Gar1 and a nanobody: a stepwise study of one binding site

How does a binder hold a surface that is greasy in one place and strongly positive in the next? The target here is the archaeal H/ACA RNA-protein complex protein Gar1. Its site joins exposed phenylalanines, a loop with open backbone groups, and a crowd of arginines and lysines. A binder must bury the first, hydrogen-bond to the second and answer the charge of the third.

The binder is a nanobody, which reaches the target mainly through its loops CDR1, CDR2 and CDR3. Both structures and changes in binding are predicted here; nothing has been measured.

Target, Gar1: MKTVGVLTAISRRGELIVKLKEEYRGEKVAFDFRGTPVGEVRRVTGPVNSPYLILRCLLKDPNQLNRLLGRELFLGPESVKRRRVRRKLKESERDGRRRL

Starting nanobody: QVQLVETGGGSVQAGDSLTLSCAASERVSSFYHMGWYRQVPGKEREPVAALNRELGLINYADSVEGRFTISRDNAKNTMYLRMSSLKPEDTAVYYCAADKDPSSAGEYDYWGQGTQVTVSS

The predicted pose of the binder on its target:
């Protein structure tokens, strides 16, 4: 997954405020490092030279949300058909399968 | 409850390879999130590698991309971190982590006790 920005603040209404590190290309969902969906993109805002994403929070537990402050968020699951290689797991561990 | 035990740590030279194992007390297929973290004394734990079973996604920290590989073996109930082209800055205590909640974020429910990796120049 590609880094999109840093979660810099959470509004009083629970919106995620993300300072963009890279060009925003219209992806709709932001994820944490481990791939959990954490926010839906609502808008881009802020100065032209320092834009932010505003996300609707997808997490119910405020403790989970607070753990994400200051951390990077990643855009997906936009299709990366040309870059699917790291999504596959090593499957040599299948139990008792005849194909072993 | 769920137990995770890391093995395979040790002292190696820069450029060497090392594979860490994380044995689980129950089926690794029951975990939605699995990962490896590392910690240098006096610093916060940092993510190294993460695997999201439901999405089939694997993520790596930029500092290890192309050198480290996370994998799992369901038959042995074990997760692995293969580390190649090791550098002195990879010296840390390495932890495996997992949880069963597909909606959880930012924190794993289960952690191992850690295994030391030391890389000499």
């Amino acid at each position: 997954m590609k880094t999109v920005g840093v979660l810099t603040a959470i509004s009083r209404r629970g919106e995620l405020i993300v300072k963009l590190k890279e060009e925003y290309r219209g992806e709709k969902v932001a994820f944490d490092f481990r791939g959990t969906p954490v926010g839906e993109v609502r808008r881009v805002t802020g100065p032209v030279n320092s834009p932010y994403l505003i996300l609707r929070c997808l997490l119910k537990d405020p403790n989970q949300l607070n753990r994400l402050l200051g951390r990077e968020l990643f855009l997906g699951p936009e299709s990366v058909k040309r870059r699917r290689v790291r999504r596959k797991l090593k499957e040599s561990e299948r139990d008792g399968r005849r194909r072993l | 409850q769920v137990q995770l035990v890391e093995t395979g740590g040790g002292s190696v030279q820069a450029g060497d390879s090392l594979t860490l194992s994380c044995a689980a007390s129950e089926r690794v297929s029951s975990f939605y999130h699995m990962g490896w973290y590392r910690q240098v004394p006096g610093k916060e734990r940092e993510p190294v590698a993460a695997l999201n079973r439901e999405l089939g996604l694997i993520n790596y920290a930029d500092s290890v991309e192309g050198r480290f590989t996370i994998s799992r073996d369901n038959a042995k109930n074990t997760m692995y971190l293969r580390m190649s082209s090791l550098k002195p800055e990879d010296t840390a205590v390495y932890y495996c982590a997992a949880d069963k909640d597909p909606s959880s974020a930012g924190e794993y429910d289960y952690w191992g006790q850690g295994t030391q990796v030391t890389v000499s120049s």

Residues are numbered sequentially along each chain. Each step alters the parent, the best design so far, and a substitution is kept only if the predicted binding improves.

Problem: Does E107D strengthen the binding of the binder to the target? E107, in CDR3, hydrogen-bonds through its backbone to target R34 and packs against target R67.

Solution: No, predicted binding stays about the same, and the parent is unchanged. D107 keeps both contacts. The likely reason is that aspartate is also acidic, so the negative charge facing R67 remains.

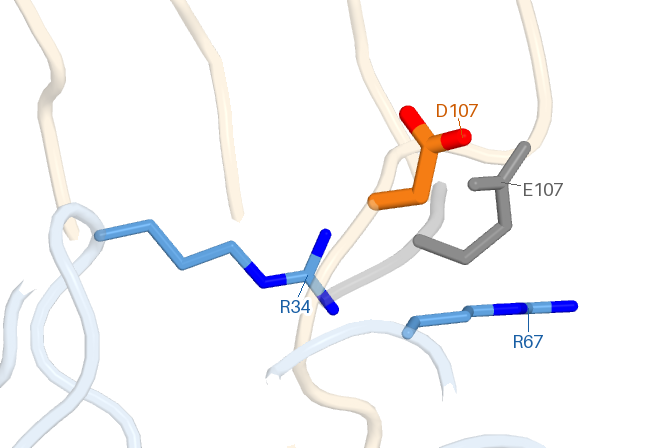
Close-up of E107D beside target R34 and R67, with the old side chain gray, the new one orange and the target blue. These views use one predicted model apiece and draw its polar contacts as dashes; the text counts only contacts that most of the models share.

Problem: Predict the consequence of S104G for target engagement. S104, in CDR3, makes backbone hydrogen bonds to target R34 and T36, and its side chain adds another to R34.

Solution: Probably no change in engagement, so the parent stays. G104 keeps both backbone bonds but has no side chain to make the third. The binder also shifts: L57 gains F31 while E107 leaves R67. Presumably the backbone does most of the work at 104.

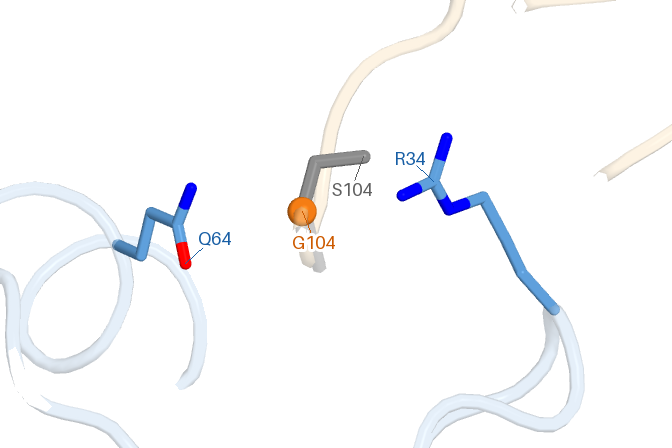
Close-up of S104G, with target R34 and Q64.

Problem: If E54D were made, would binding to the target suffer? E54, in CDR2, has no steady contact with the target.

Solution: No, binding is predicted to improve, and D54 enters the parent. It now packs against target K88, a pairing of opposite charges. The binder also shifts, so that N52 packs on G35, while L55 packs on P37 and its backbone hydrogen-bonds to R84. Glutamate carries the same charge, so the gain may owe more to this new placement than to charge.

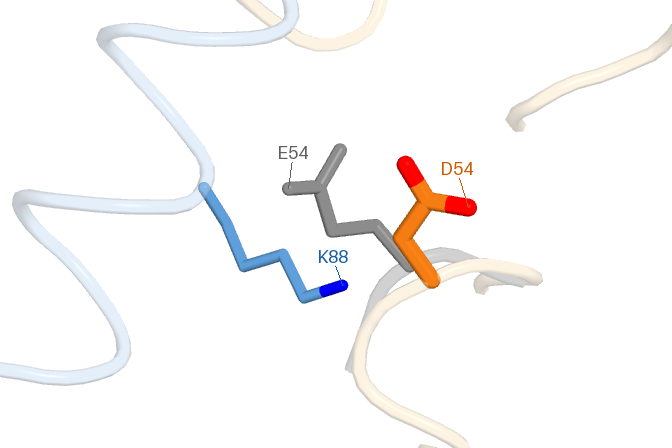
Close-up of E54D near target K88, with the old binder laid onto the new pose.

Problem: Does S104R strengthen the binding of the binder to the target? S104 still makes its backbone bonds to R34 and T36 and its side-chain bond to R34.

Solution: No, the prediction is about the same binding, and S104 stays. R104 keeps the backbone bonds and swaps the side-chain bond for packing on R34. It also puts a positive charge near target R67, a likely cost that may offset whatever the longer side chain gains.

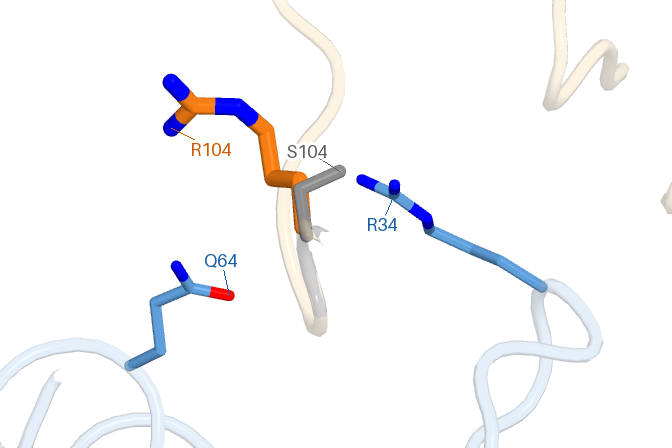
Close-up of S104R, with target R34 and Q64.

Problem: Predict the consequence of N59L for target engagement. N59, in CDR2, packs among target M1, F33 and F74, and its side chain hydrogen-bonds to the backbone of F33.

Solution: Probably far weaker engagement, so N59 stays. The model finds no dependable placement for the altered binder, leaving no new contacts to read. Leucine is greasy enough for this neighborhood but cannot hydrogen-bond through its side chain, which may be the problem.

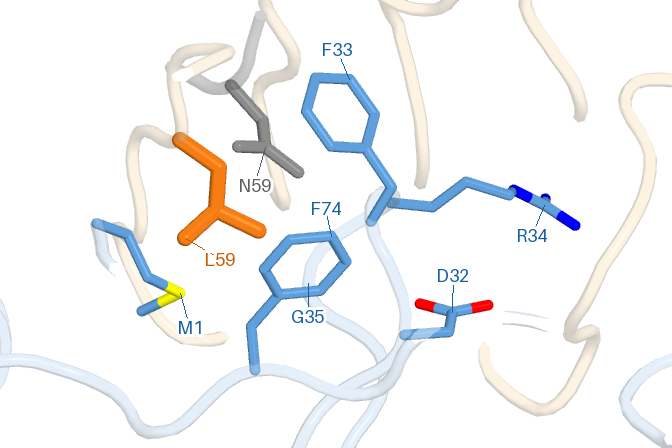
Close-up of N59L, with target M1, F33 and F74 among the residues drawn.

Problem: If L57I, N59I, D99W and G106R were made together, would binding to the target suffer? In CDR2, L57 packs on M1, F31 and P77, and N59 holds F33 as before. In CDR3, D99 forms a salt bridge with R34, and the backbone of G106 hydrogen-bonds to D32.

Solution: Yes, binding is predicted to suffer badly, and none of the four is kept. Again no reliable placement emerges. Isoleucine, like leucine, cannot replace the hydrogen bond of N59, which is probably part of the loss; the shares of the other three cannot be separated.

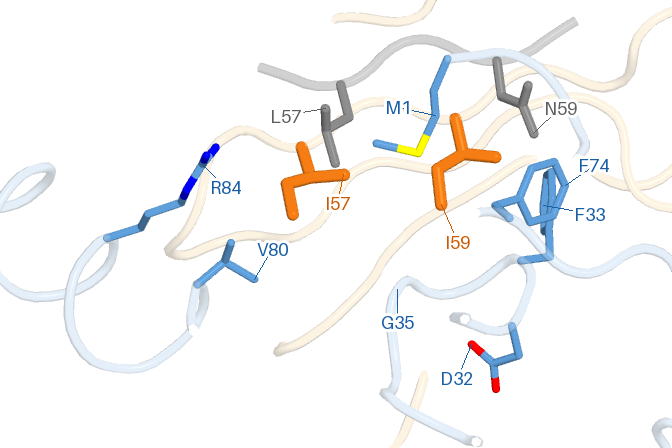
Close-up of N59I and L57I, with target M1, F33 and F74 among the residues drawn.

Problem: Does the set I58T, S103T, E107D and D109A strengthen the binding of the binder to the target? I58, in CDR2, pairs backbone to backbone with M1. In CDR3, S103 lightly grazes T36, L59, Q64 and S92, E107 now adds a salt bridge to its contacts with R34 and R67, and D109 has no steady contact.

Solution: No, predicted binding stays about the same, and the parent is unchanged. T58 keeps the backbone pairing, T103 still only grazes the target, and D107 keeps R34 but loses R67. Elsewhere, D99 packs on R34 while D54 leaves K88. Gains and losses may simply cancel.

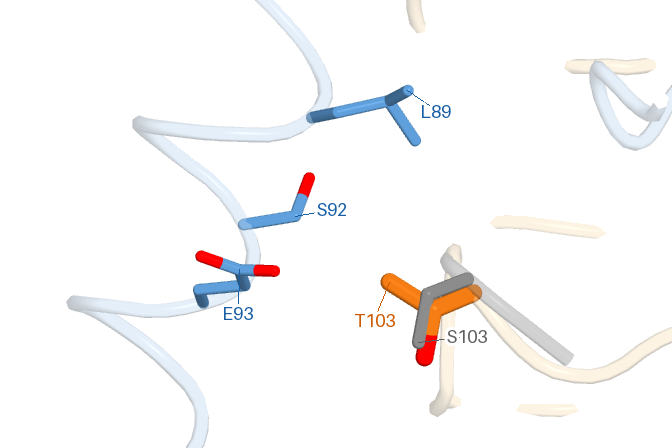
Close-up of S103T, with target L89, S92 and E93.

Problem: Predict the consequence of Y108F for target engagement. Y108, in CDR3, packs its ring on target R34.

Solution: Probably stronger engagement, so F108 joins the parent. The ring still packs on R34, although D54 loses K88. The tyrosine hydroxyl has no listed bond to the target, so removing it plausibly spares a polar group from burial.

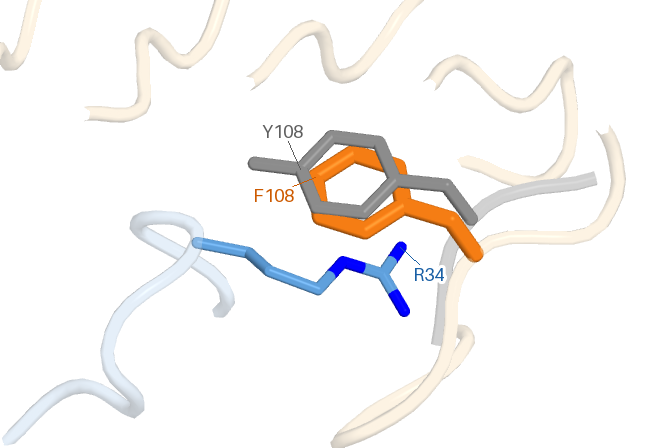
Close-up of Y108F against target R34.

Problem: If A50G, D101Q, G106L and E107A were made together, would binding to the target suffer? A50, in CDR2, packs on F33 and R34. In CDR3, D101 only grazes R34, G106 bonds to D32 through its backbone, and E107 reaches R34 and R67.

Solution: Yes, the predicted loss is large, and all four are dropped. The model cannot place this binder dependably. Two acidic side chains disappear from a positive site, which may contribute, but no single substitution can be blamed.

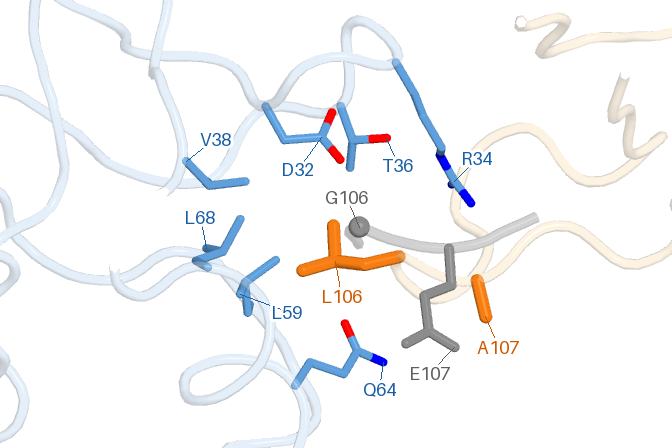
Close-up of G106L and E107A, with target D32, R34 and Q64 among the residues drawn.

Problem: Does the set Y32G, N52F, L57F and N59R strengthen the binding of the binder to the target? Y32, in CDR1, hydrogen-bonds to target D95. In CDR2, N52 packs on G35 and bonds to its backbone, L57 packs on M1, F31 and P77, and N59 holds F33.

Solution: No, binding is predicted to get far weaker, and the parent stands. Once more the placement is unreliable. N59R brings positive charge to an already positive surface, a likely handicap, though the four effects remain tangled.

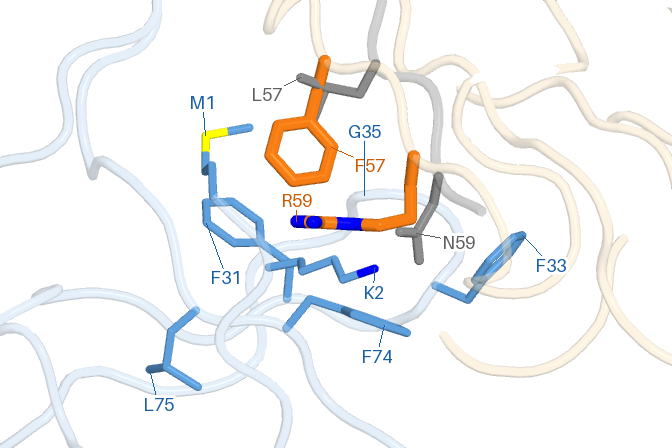
Close-up of N59R and L57F, with target M1, F31, F33 and F74 among the residues drawn.

Problem: Predict the consequence of N59L for target engagement, now that the parent carries F108. N59 has the same contacts with M1, F33 and F74.

Solution: Probably far weaker engagement again, and N59 stays. This time the contacts can be read: L59 packs on M1, F33, G35 and F74, but the hydrogen bond to the F33 backbone is gone, and A50 leaves R34. Greasy packing apparently does not repay the lost bond.

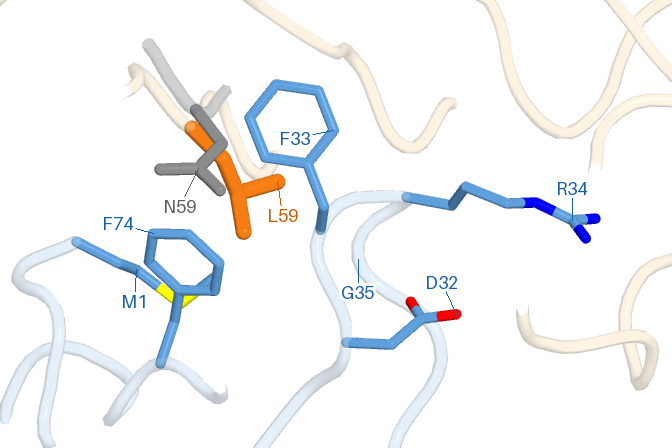
Close-up of N59L in the newer parent, with target M1, F33, G35 and F74 among the residues drawn.

Problem: If A105Q were made, would binding to the target suffer? A105, in CDR3, packs on T36 and L59, and its backbone hydrogen-bonds to Q64 and R67.

Solution: Yes, binding is predicted to weaken, and A105 stays. Q105 keeps only the backbone bond to R67, while neighboring S104 loses T36 and G106 loses D32. The larger, polar side chain probably fits poorly where small alanine sat, disturbing the loop around it.

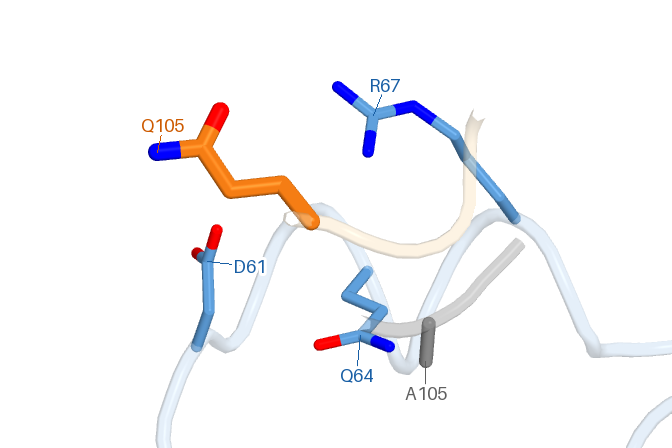
Close-up of A105Q near target D61, Q64 and R67, with the old binder laid onto the new pose.

Problem: Does the set Y32A, L55Y, S103T and E107D strengthen the binding of the binder to the target? Y32 bonds to D95, L55 in CDR2 packs on P37 and K88, S103 grazes T36, L59 and Q64, and E107 reaches R34 and R67.

Solution: Yes, binding is predicted to strengthen, and all four enter the parent. Y55 packs on F31, P37, V85 and K88, and D107 keeps R34 while forming a salt bridge with R71. A32 gives up D95, and T103 still only grazes. The broad aromatic ring at 55 may help, but the set does not isolate it.

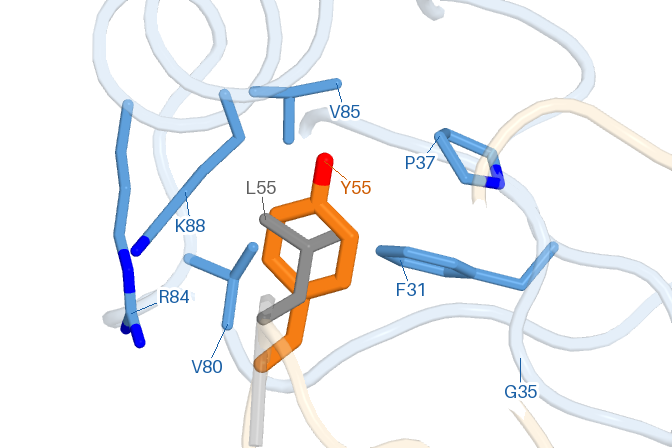
Close-up of L55Y, with target F31, P37, V85 and K88 among the residues drawn.

Problem: Predict the consequence of Y55I, S104D, G106S and D107N for target engagement. Y55 and D107 hold the contacts just described, S104 bonds to R34 and T36, and G106 bonds to D32.

Solution: Probably far weaker engagement, so the parent is kept. I55 reaches only F31 and G35, N107 loses the salt bridge to R71, and S106 trades D32 for R67. D104 keeps its backbone bonds and turns its side chain to Q64. Lost aromatic area and lost charge pairing are both plausible causes.

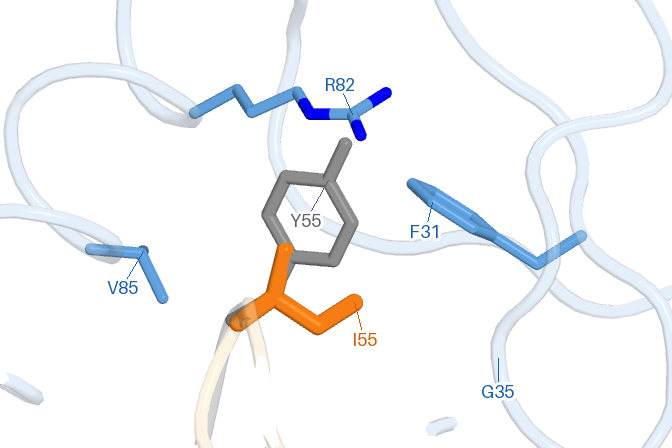
Close-up of Y55I near target F31, G35, R82 and V85, with the old binder laid onto the new pose.

Problem: If N52H, D54I, P102M and F108L were made together, would binding to the target suffer? N52 holds G35, D54 grazes R84 and K88, P102 in CDR3 grazes T36, P37 and S92, and F108 packs on R34.

Solution: Yes, badly, according to the prediction, and the parent stays. Yet H52 keeps its contacts with G35, L108 still packs on R34, I54 packs on K88, and M102 packs on K88 and S92. The contacts therefore do not explain the loss.

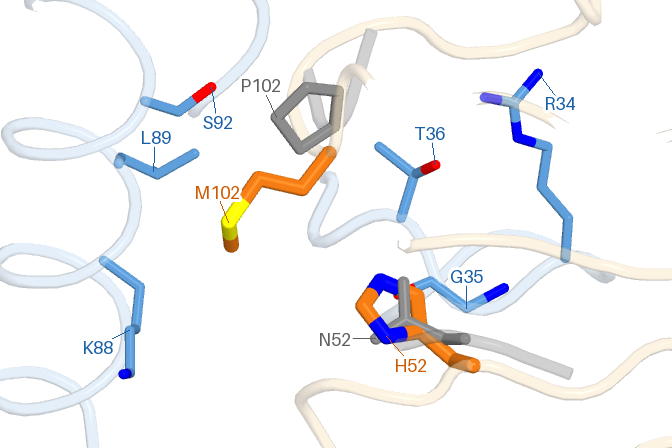
Close-up of N52H and P102M, with target G35, K88 and S92 among the residues drawn.

Problem: Does S104T strengthen the binding of the binder to the target? S104 bonds to R34 and T36 through its backbone and to R34 through its side chain.

Solution: No, predicted binding stays about the same, and S104 is kept. T104 preserves every one of those bonds and adds packing on Q64. Threonine is so similar to serine that little change is unsurprising.

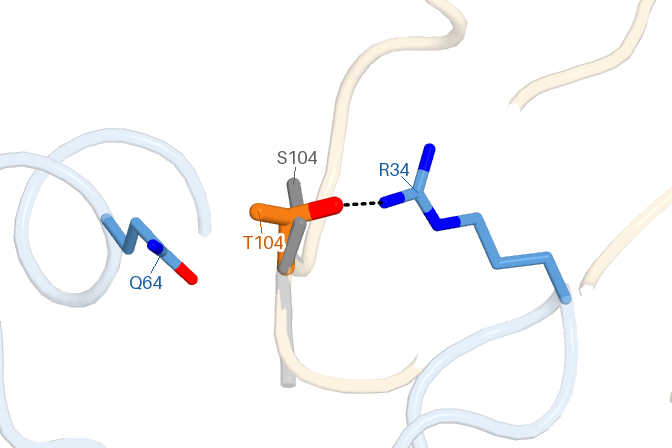
Close-up of S104T, with target R34 and Q64.

The best design is therefore the parent carrying E54D, Y108F, Y32A, L55Y, S103T and E107D. It is predicted to bind far better than the starting nanobody, with moderate confidence in the modelled interface.

Final nanobody: QVQLVETGGGSVQAGDSLTLSCAASERVSSFAHMGWYRQVPGKEREPVAALNRDYGLINYADSVEGRFTISRDNAKNTMYLRMSSLKPEDTAVYYCAADKDPTSAGDFDYWGQGTQVTVSS

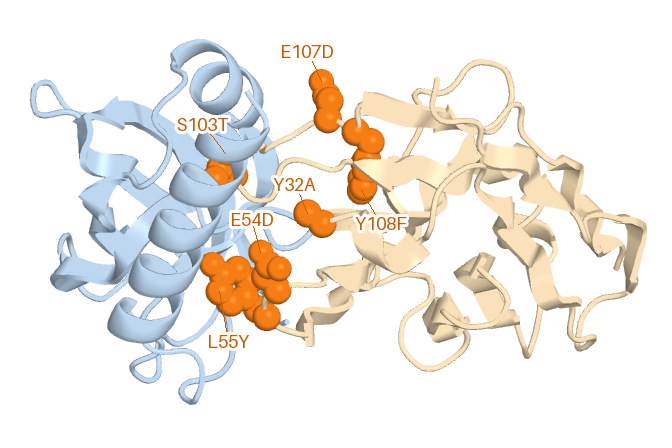
The whole final complex, with the target pale blue, the binder pale orange and the side chains that differ from the start shown as orange spheres.

What does this target want from a binder? The predictions favor, most clearly, asparagine at 59, which packs among M1, F33 and F74 while bonding to the F33 backbone; leucine there fails twice on its own. They favor small alanine at 105, where glutamine alone does harm. At 108 they favor an aromatic ring on R34, with phenylalanine ahead of tyrosine. At 54 aspartate outdoes glutamate, though its contact with K88 comes and goes.

Other lessons are less certain because substitutions came together. Tyrosine at 55 appears in an improved set and isoleucine in a much weaker one, which hints at a broad aromatic there. An acid at 107 suits the nearby arginines, and glutamate and aspartate seem interchangeable. D99 pairs with R34, and G106 bonds to D32 through its backbone; every set that changes either is predicted to do far worse. Position 104 is tolerant: glycine, arginine and threonine each leave binding about the same, so its backbone seems to matter most. What to avoid, then, is a greasy side chain in place of N59, bulk at 105 and, more tentatively, added positive charge or lost acids beside the arginines.